Designing a minibinder against a bacterial (2Fe-2S)-binding protein

The target is a bacterial (2Fe-2S)-binding protein: MEPGDELCLCFHVTRRKVENFIRVERPVRAAQLAECYGAGTGCGWCRPYLKRLFEAAERQADAELPSADQYARGRTNYVRQGRGNPPPGATPIDG

The starting binder is: SEAELAEKEIEVLRVLIELIRMGRAGRSPEEIERKLEELDQRVFEFIQVARKLGRGVKPYVEEIEEAMRRALRELGPEYARDIYIAARMLRRVL

A model of the two together, with the target as the first chain:
């Protein structure tokens, strides 16, 4: 996943925006990433990955995230399984 | 279903009641923080059901918001940010 790729496909929050938020705003719990444009509060697909980014930053390490294509396909399966409900304006799941 | 929404509401309220008790008892920051992570997850789960149902959610949201105000009073300012985030997430379904 590149810095310009969207981590939260529901509210269109890029990996770069999340990483910058962590560096500048210094959240103390992963749930506080929701202050970054609502990240993690849509369908929920990105919540484990937001936690990975948060925890990697605590270790001063890079987080390993899937490619944008693998990520979007994973979200499609997640939503089709009924595990999350994207809000209006979210990136549509691929049919 | 509305029954599923009521079940998720009960879980959110349970966590909030536990937070109130922890604040009153002076529990360690580690214990409170772990419970706040649980609050975030339970509110997220409530929201998924509320978004799917699409109607009749306001009374449940108002009940949870009242419990959140109580938790805020008992936990103090160092945890207020987390309560406000949960409350903001909750209101997005109205």
């Amino acid at each position: 996943m590149e810095p310009g790729d969207e981590l939260c496909l529901c509210f269109h929050v890029t990996r770069r925006k999340v990483e910058n938020f962590i560096r500048v705003e210094r959240p103390v719990r992963a749930a506080q990433l929701a202050e970054c444009y609502g990240a993690g509060t849509g369908c929920g697909w990105c919540r484990p990955y937001l936690k990975r980014l948060f925890e990697a930053a605590e270790r001063q390490a890079d987080a390993e995230l899937p490619s944008a294509d693998q990520y979007a396909r994973g979200r499609t399966n997640y939503v089709r399984q009924g595990r999350g409900n994207p809000p209006p304006g979210a990136t549509p799941i691929d049919g | 279903s509305e029954a599923e929404l009521a079940e998720k509401e009960i879980e959110v309220l349970r966590v909030l009641i536990e937070l109130i008790r922890m604040g009153r008892a002076g529990r360690s920051p580690e214990e409170i923080e772990r419970k706040l992570e649980e609050l975030d997850q339970r509110v997220f789960e409530f929201i998924q059901v509320a978004r799917k149902l699409g109607r009749g959610v306001k009374p449940y949201v108002e009940e949870i918001e009242e419990a959140m105000r109580r938790a805020l009073r008992e936990l103090g300012p160092e945890y207020a940010r987390d309560i406000y985030i949960a409350a903001r997430m909750l209101r997005r379904v109205l």

All structures and effects on binding described here are computed rather than measured.

1. Is the mutant with glutamate in place of the binder's Gln41 and threonine in place of its Gln48 a stronger binder? Prediction: no, it is far weaker than the starting design, which remains the reference. Glu41 turns a hydrogen bond with target Arg47 into a salt bridge. Further along helix 2, however, Gln48 hydrogen-bonds to the backbone of target Gly42 and Asn85, whereas the shorter threonine only grazes the target. Binder Arg51 also loses part of its hold. These losses may outweigh the new charge pair.

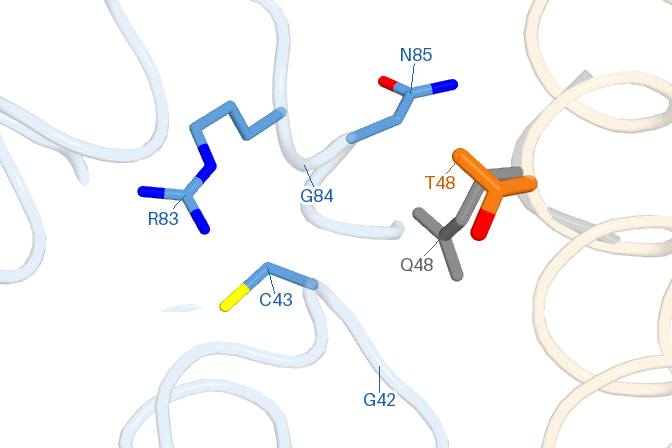
Threonine (orange) in place of Gln48 (gray), with target Gly42, Arg83 and Asn85 among the residues in blue. In every panel, a dashed line is a polar contact in that particular model; a bond that most other predictions lack is treated as absent in the text.

2. Would glutamate in place of Arg21, serine in place of Glu33 and alanine in place of Val49 be a gain or a loss for binding? Prediction: a gain, and this mutant becomes the reference. Ser33 hydrogen-bonds to target Arg29 where glutamate made a salt bridge. Binder Leu36 and Glu37 now pack against that arginine, and Glu37 bonds to the backbone of target Ala30. The small serine may make room for its neighbours, but positions 21 and 49, though without lasting target contact, could also contribute.

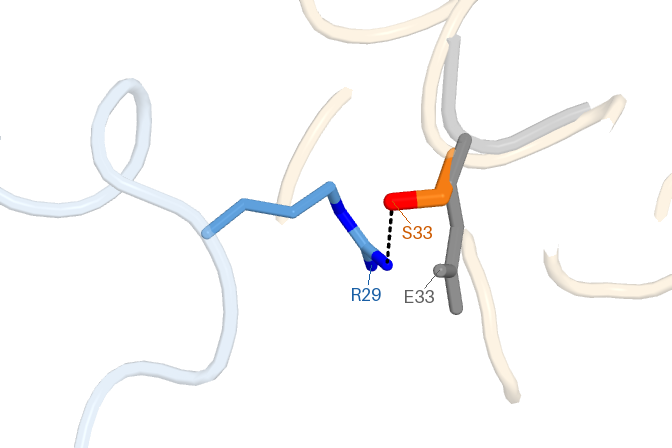
Serine in place of Glu33, with target Arg29.

3. Do phenylalanine in place of Leu36 and tyrosine in place of Phe44 raise affinity? Prediction: no, they reduce it sharply. In the reference, Leu36 rests on target Arg29, and Phe44 lies against target Cys43, Gly44 and Arg47. The mutant cannot be placed reliably on the target, so crowding by the new ring or the added hydroxyl is only a possible explanation.

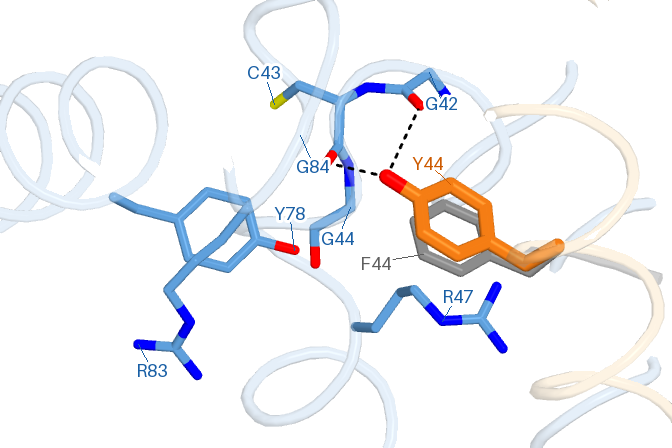
Tyrosine in place of Phe44, with target Cys43, Gly44 and Arg47.

4. What do tyrosine in place of Glu37 and leucine in place of Tyr79 mean for target engagement? Prediction: probably much weaker engagement. Glu37 packs against target Arg29 and bonds to the backbone of target Ala30 and Ala31, a role well suited to a carboxylate. Tyrosine gives this up and merely brushes target Lys51, while binder Gln41 and Gln48 also lose hydrogen bonds. Leu79, in a binder loop, gives up only a faint contact with target Arg29.

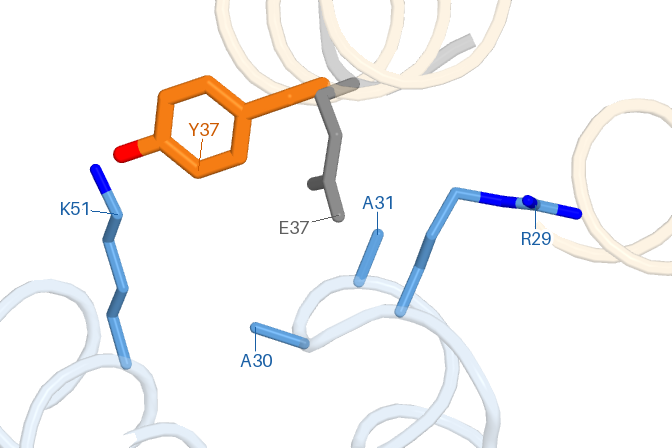
Tyrosine in place of Glu37, with target Arg29, Ala30, Ala31 and Lys51.

5. Do tyrosine in place of Leu36 and serine in place of Arg92 make the binder stickier? Prediction: no, far less sticky. Tyr36 fails to keep leucine's packing on target Arg29. On helix 4, Arg92 hydrogen-bonds to target Thr41, but serine, probably too short for that, only skims target Glu35. The binder shifts, and its Arg51 loses contacts with target Asn85 and Pro87.

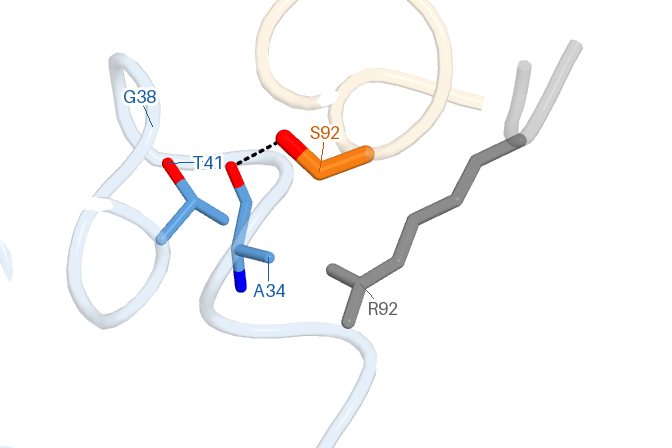
Serine in place of Arg92, with target Ala34, Gly38 and Thr41 and the reference overlaid on the mutant's pose.

6. Is the mutant with histidine in place of both Gln48 and Tyr79 a stronger binder? Prediction: no, it is much weaker. His48 packs against target Arg83 and Gly84 and bonds to target Asn85, but lacks glutamine's bonds to the target backbone. Binder Glu37 also loses its packing and backbone bonds, while position 79 stays marginal. The rigid ring at 48 may seat helix 2 differently.

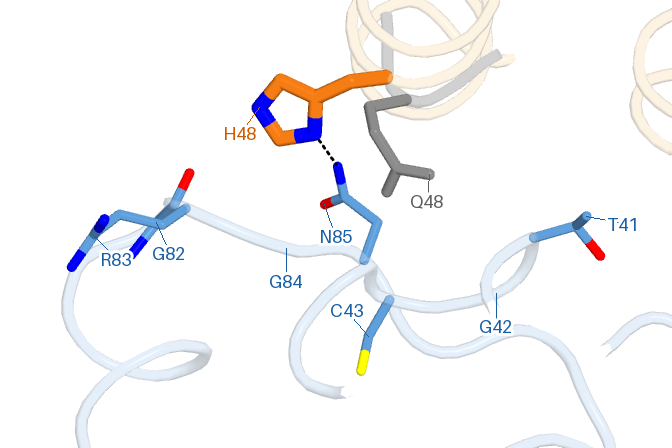
Histidine in place of Gln48, with target Gly42, Arg83, Gly84 and Asn85.

7. Would threonine in place of Ile47 be a gain or a loss for binding? Prediction: a gain, making this the new reference. Neither side chain holds a lasting contact with the target, although binder Phe44 now also reaches target Thr41. The effect is presumably indirect, perhaps a small adjustment of helix 2, and the contacts do not fully explain it.

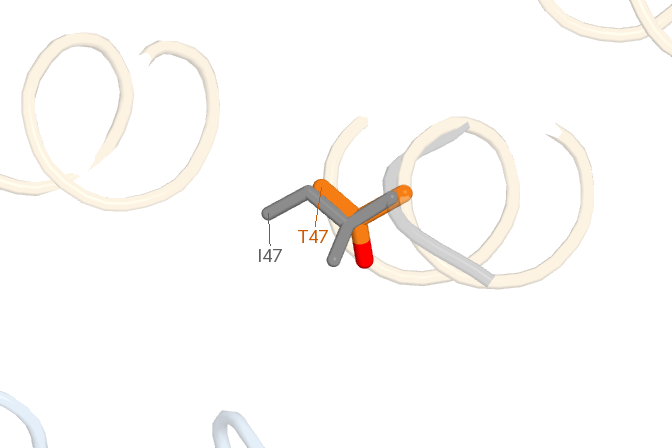
Threonine in place of Ile47, with no target residue near enough to draw.

8. Is asparagine in place of Gln48 a gain-of-affinity substitution? Prediction: no, affinity is about unchanged, and the reference keeps glutamine. The shorter amide bonds to the backbone of target Arg83 instead of Gly42 and stays hydrogen-bonded to target Asn85. Binder Phe44 loses its contact with target Thr41. One set of polar contacts seems to stand in for the other.

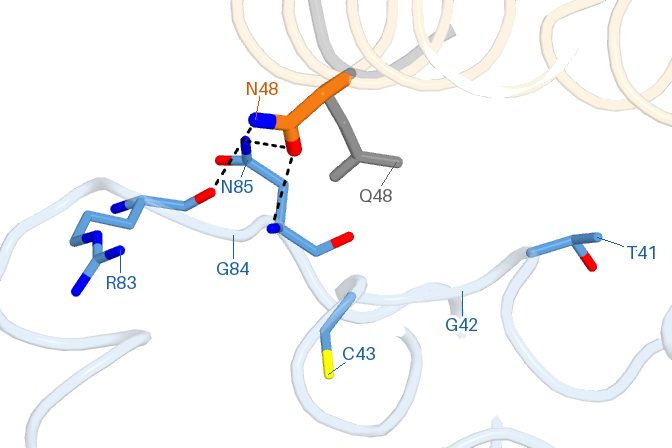
Asparagine in place of Gln48, with target Gly42, Arg83 and Asn85.

9. How does engagement respond to arginine in place of Phe44, glutamate in place of Tyr79 and valine in place of Ile85? Prediction: it probably weakens greatly. No dependable complex emerges. Arginine would put a positive charge beside target Arg47, where a neutral ring used to pack, and valine would trim the side chain that rests on target Gln32 and Glu35. Either could hurt, and the part played by Glu79 cannot be separated out.

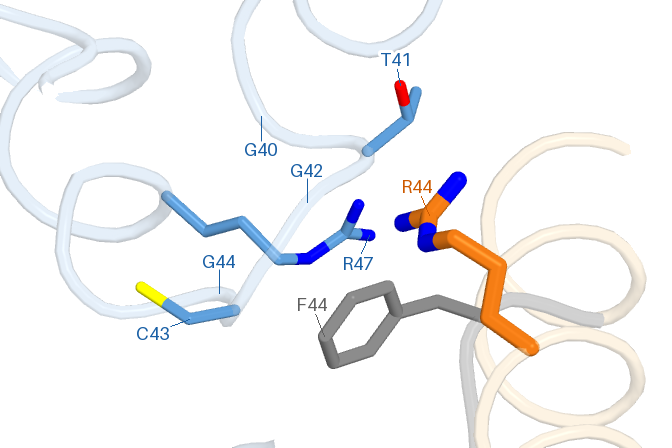
Arginine in place of Phe44, overlaid on the reference pose, with target Thr41, Cys43, Gly44 and Arg47.

10. Do tryptophan in place of Glu37 and glutamine in place of both Phe44 and Met89 make the binder stickier? Prediction: no, much less sticky. The mutant's position on the target is uncertain. Tryptophan lacks the carboxylate that suits the backbone of target Ala30 and Ala31, and the glutamines put polar amides where nonpolar side chains packed around target Thr41. Any of these changes could be responsible.

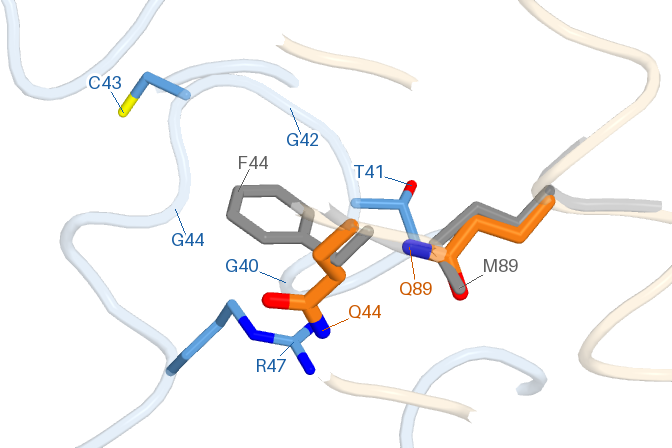
Glutamines in place of Phe44 and Met89, overlaid on the reference pose, with target Thr41, Cys43 and Arg47.

11. Is the mutant with glutamine in place of Asp40 a stronger binder? Prediction: no, it is far weaker. Asp40 sits against target Ala31 and forms a salt bridge with target Arg47. With the longer, neutral glutamine, no convincing bound arrangement appears. Because this substitution comes alone, it suggests that aspartate's charge, its compact fit or both are central to the interface.

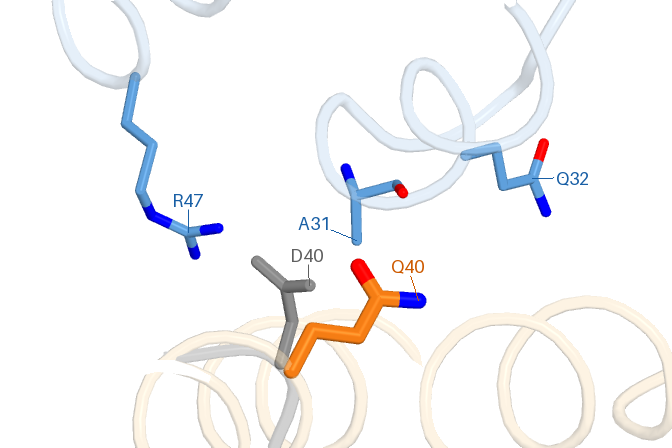
Glutamine in place of Asp40, overlaid on the reference pose, with target Ala31, Gln32 and Arg47.

12. Would valine in place of Phe44 and lysine in place of Arg92 be a gain or a loss for binding? Prediction: a large loss. The mutant has no trustworthy placement. A flat ring can lie close against target Gly44, which has no side chain, and the small, branched valine probably cannot cover that surface. Lysine keeps arginine's charge but may not reproduce its bond to target Thr41.

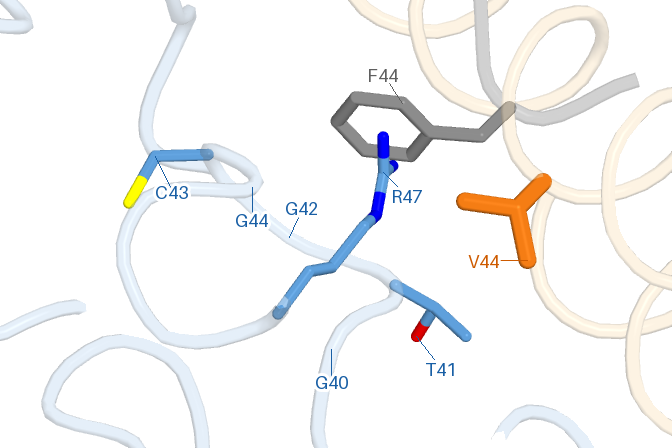
Valine in place of Phe44, with target Thr41, Cys43, Gly44 and Arg47.

13. Do asparagine in place of Gln48 and glutamine in place of Arg92 raise affinity? Prediction: yes, affinity improves, and this mutant becomes the reference. Asn48 again bonds to target Arg83 and Asn85, and Gln92 keeps the hydrogen bond to target Thr41. Binder Glu37 gains packing on target Ala31, while binder Phe44 and Arg51 give up some contact. Since Asn48 alone is neutral in mutant 8, the gain points to Gln92, at least in this pairing. Shedding a positive charge may help against an arginine-rich target.

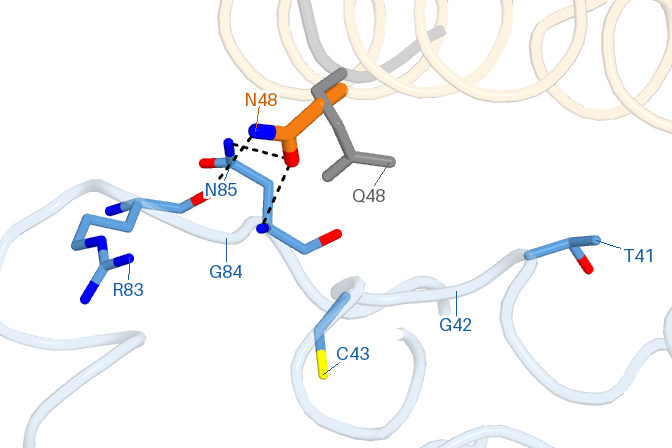
Asparagine in place of Gln48, with target Thr41, Gly42, Arg83 and Asn85.

14. What is the consequence of arginine in place of Leu36 for target engagement? Prediction: probably far weaker engagement. Leucine offers a nonpolar surface to target Arg29, whereas arginine would bring like charges together. Repulsion or crowding is a plausible cause, though the modelled complex is too uncertain to show either.

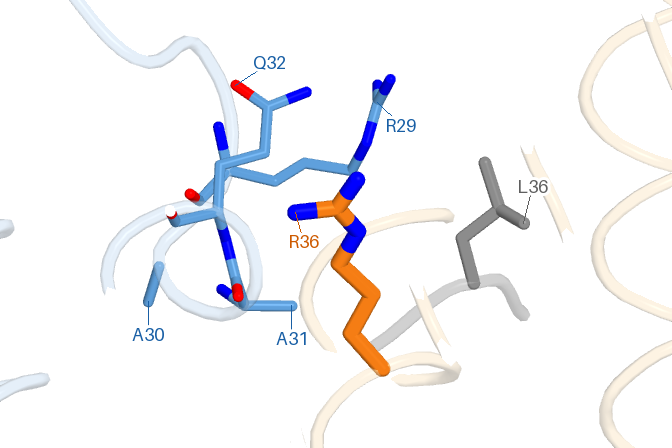
Arginine in place of Leu36, overlaid on the reference pose, with target Arg29 through Gln32.

15. Do aspartate in place of Glu37, isoleucine in place of Lys52 and methionine in place of Arg81 make the binder stickier? Prediction: no, less sticky. Asp37 keeps the charge but seems too short to reach the backbone of target Ala30 and Ala31. Met81 still touches target Gln32 but loses arginine's hydrogen bond to it and the salt bridge with target Glu35. Binder Ser33 and Asn48 lose hydrogen bonds too. New contacts may soften the loss: Ile52 packs against target Asn85, and binder Arg88 pairs with target Glu35.

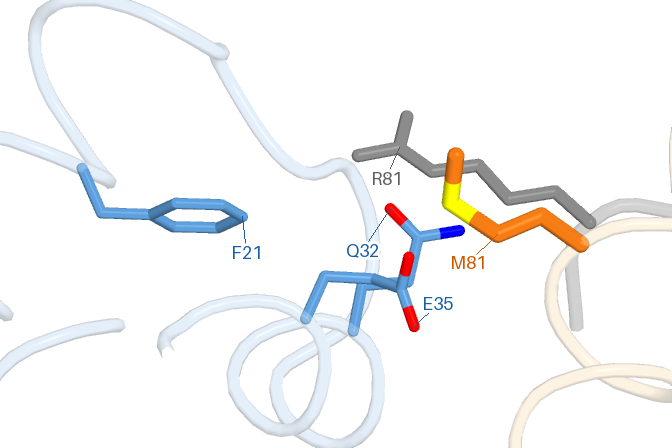
Methionine in place of Arg81, with target Phe21, Gln32 and Glu35.

16. Is the mutant with glutamate in place of both Leu36 and Arg51, and aspartate in place of Phe44, a stronger binder? Prediction: no, it is far weaker. No reliable binding mode is found. Acids might seem good partners for the target's arginines, but these displace the nonpolar packing of Leu36 and Phe44. They also remove Arg51, which bonds to the backbone of target Gly42 and lies against target Asn85 and Pro87. Opposite charge apparently cannot make up for fit.

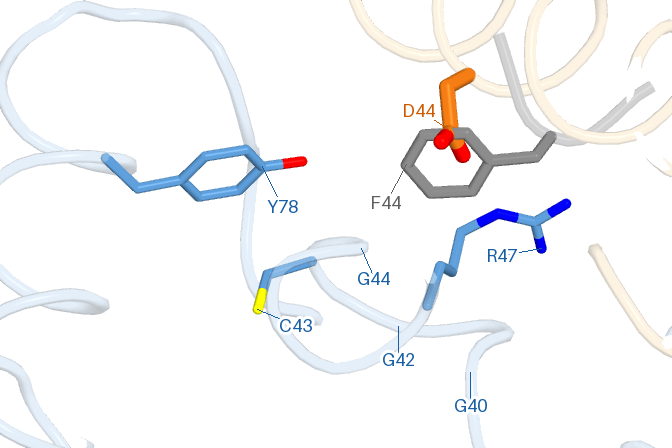
Aspartate in place of Phe44, overlaid on the reference pose, with target Cys43, Gly44 and Arg47.

17. Would arginine in place of Ser33, phenylalanine in place of Glu37 and tyrosine in place of Asp40 be a gain or a loss for binding? Prediction: a heavy loss. The mutant's contacts cannot be read with confidence. Arg33 would set a positive charge where serine bonds to target Arg29, and the rings remove the carboxylates that hold the target's Ala30 and Ala31 backbone and its Arg47. All may contribute.

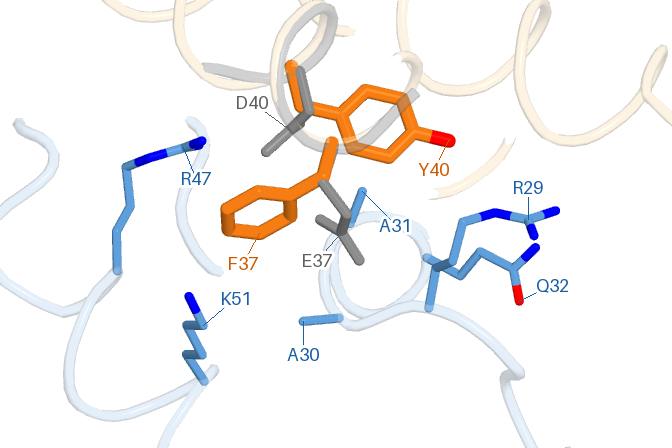
Phenylalanine in place of Glu37 and tyrosine in place of Asp40, overlaid on the reference pose, with target Arg29, Ala30, Ala31 and Arg47.

18. Does tyrosine in place of both Asp40 and Ile85 raise affinity? Prediction: no, affinity falls steeply. Again the binder finds no well-defined position. Losing the salt bridge to target Arg47 may be enough, as mutant 11 suggests, and a bulky ring may not fit where Ile85 meets target Gln32 and Glu35.

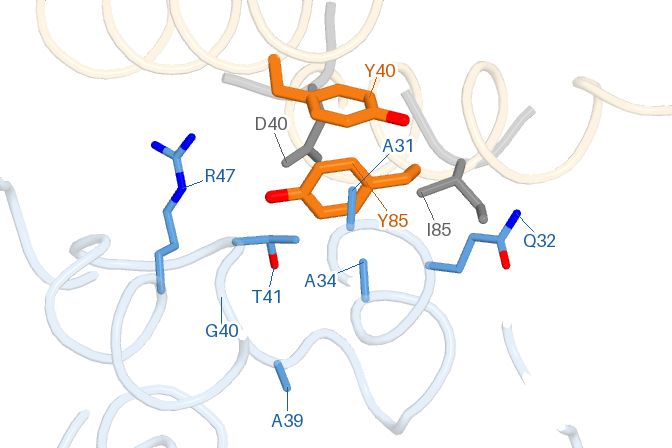
Tyrosines in place of Asp40 and Ile85, with target Ala31, Gln32, Thr41 and Arg47.

The best design overall is mutant 13, predicted to bind far better than the start and with a confidently modelled interface. It carries Glu21, Ser33 and Ala49 from mutant 2, Thr47 from mutant 7, and its own Asn48 and Gln92.

Its sequence is: SEAELAEKEIEVLRVLIELIEMGRAGRSPEEISRKLEELDQRVFEFTNAARKLGRGVKPYVEEIEEAMRRALRELGPEYARDIYIAARMLRQVL

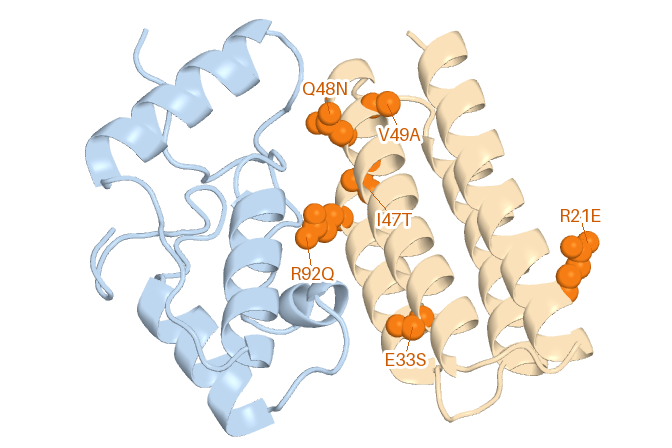
The whole final complex, with the target pale blue, the binder pale orange and side chains that differ from the start as orange spheres.

The predictions favor a binder whose helix 2 presents specific acids beside nonpolar side chains. Asp40 pairs with target Arg47, and Glu37 has the length to reach the backbone of target Ala30 and Ala31. Leu36 supports target Arg29, with the small, polar Ser33 nearby, while Phe44 covers target Cys43, Gly44 and Arg47. Every mutant lacking Phe44 fares far worse, although each carries other substitutions. An amide at binder position 48, either glutamine or asparagine, joins Arg51 in holding the target's loops.

On helix 4, the favored design keeps Arg81 and Ile85 against target Gln32 and Glu35, and Asp82, never varied, paired with target Arg29. Its Met89 and neutral Gln92 meet target Thr41. Away from direct contact, threonine is preferred to isoleucine at binder position 47. The predictions argue most directly against arginine at binder position 36 and glutamine at 40. With less certainty, because the substitutions come in groups, they also disfavor aromatic rings at 36, 37 and 40, small, polar or charged replacements at 44, and threonine or histidine at 48.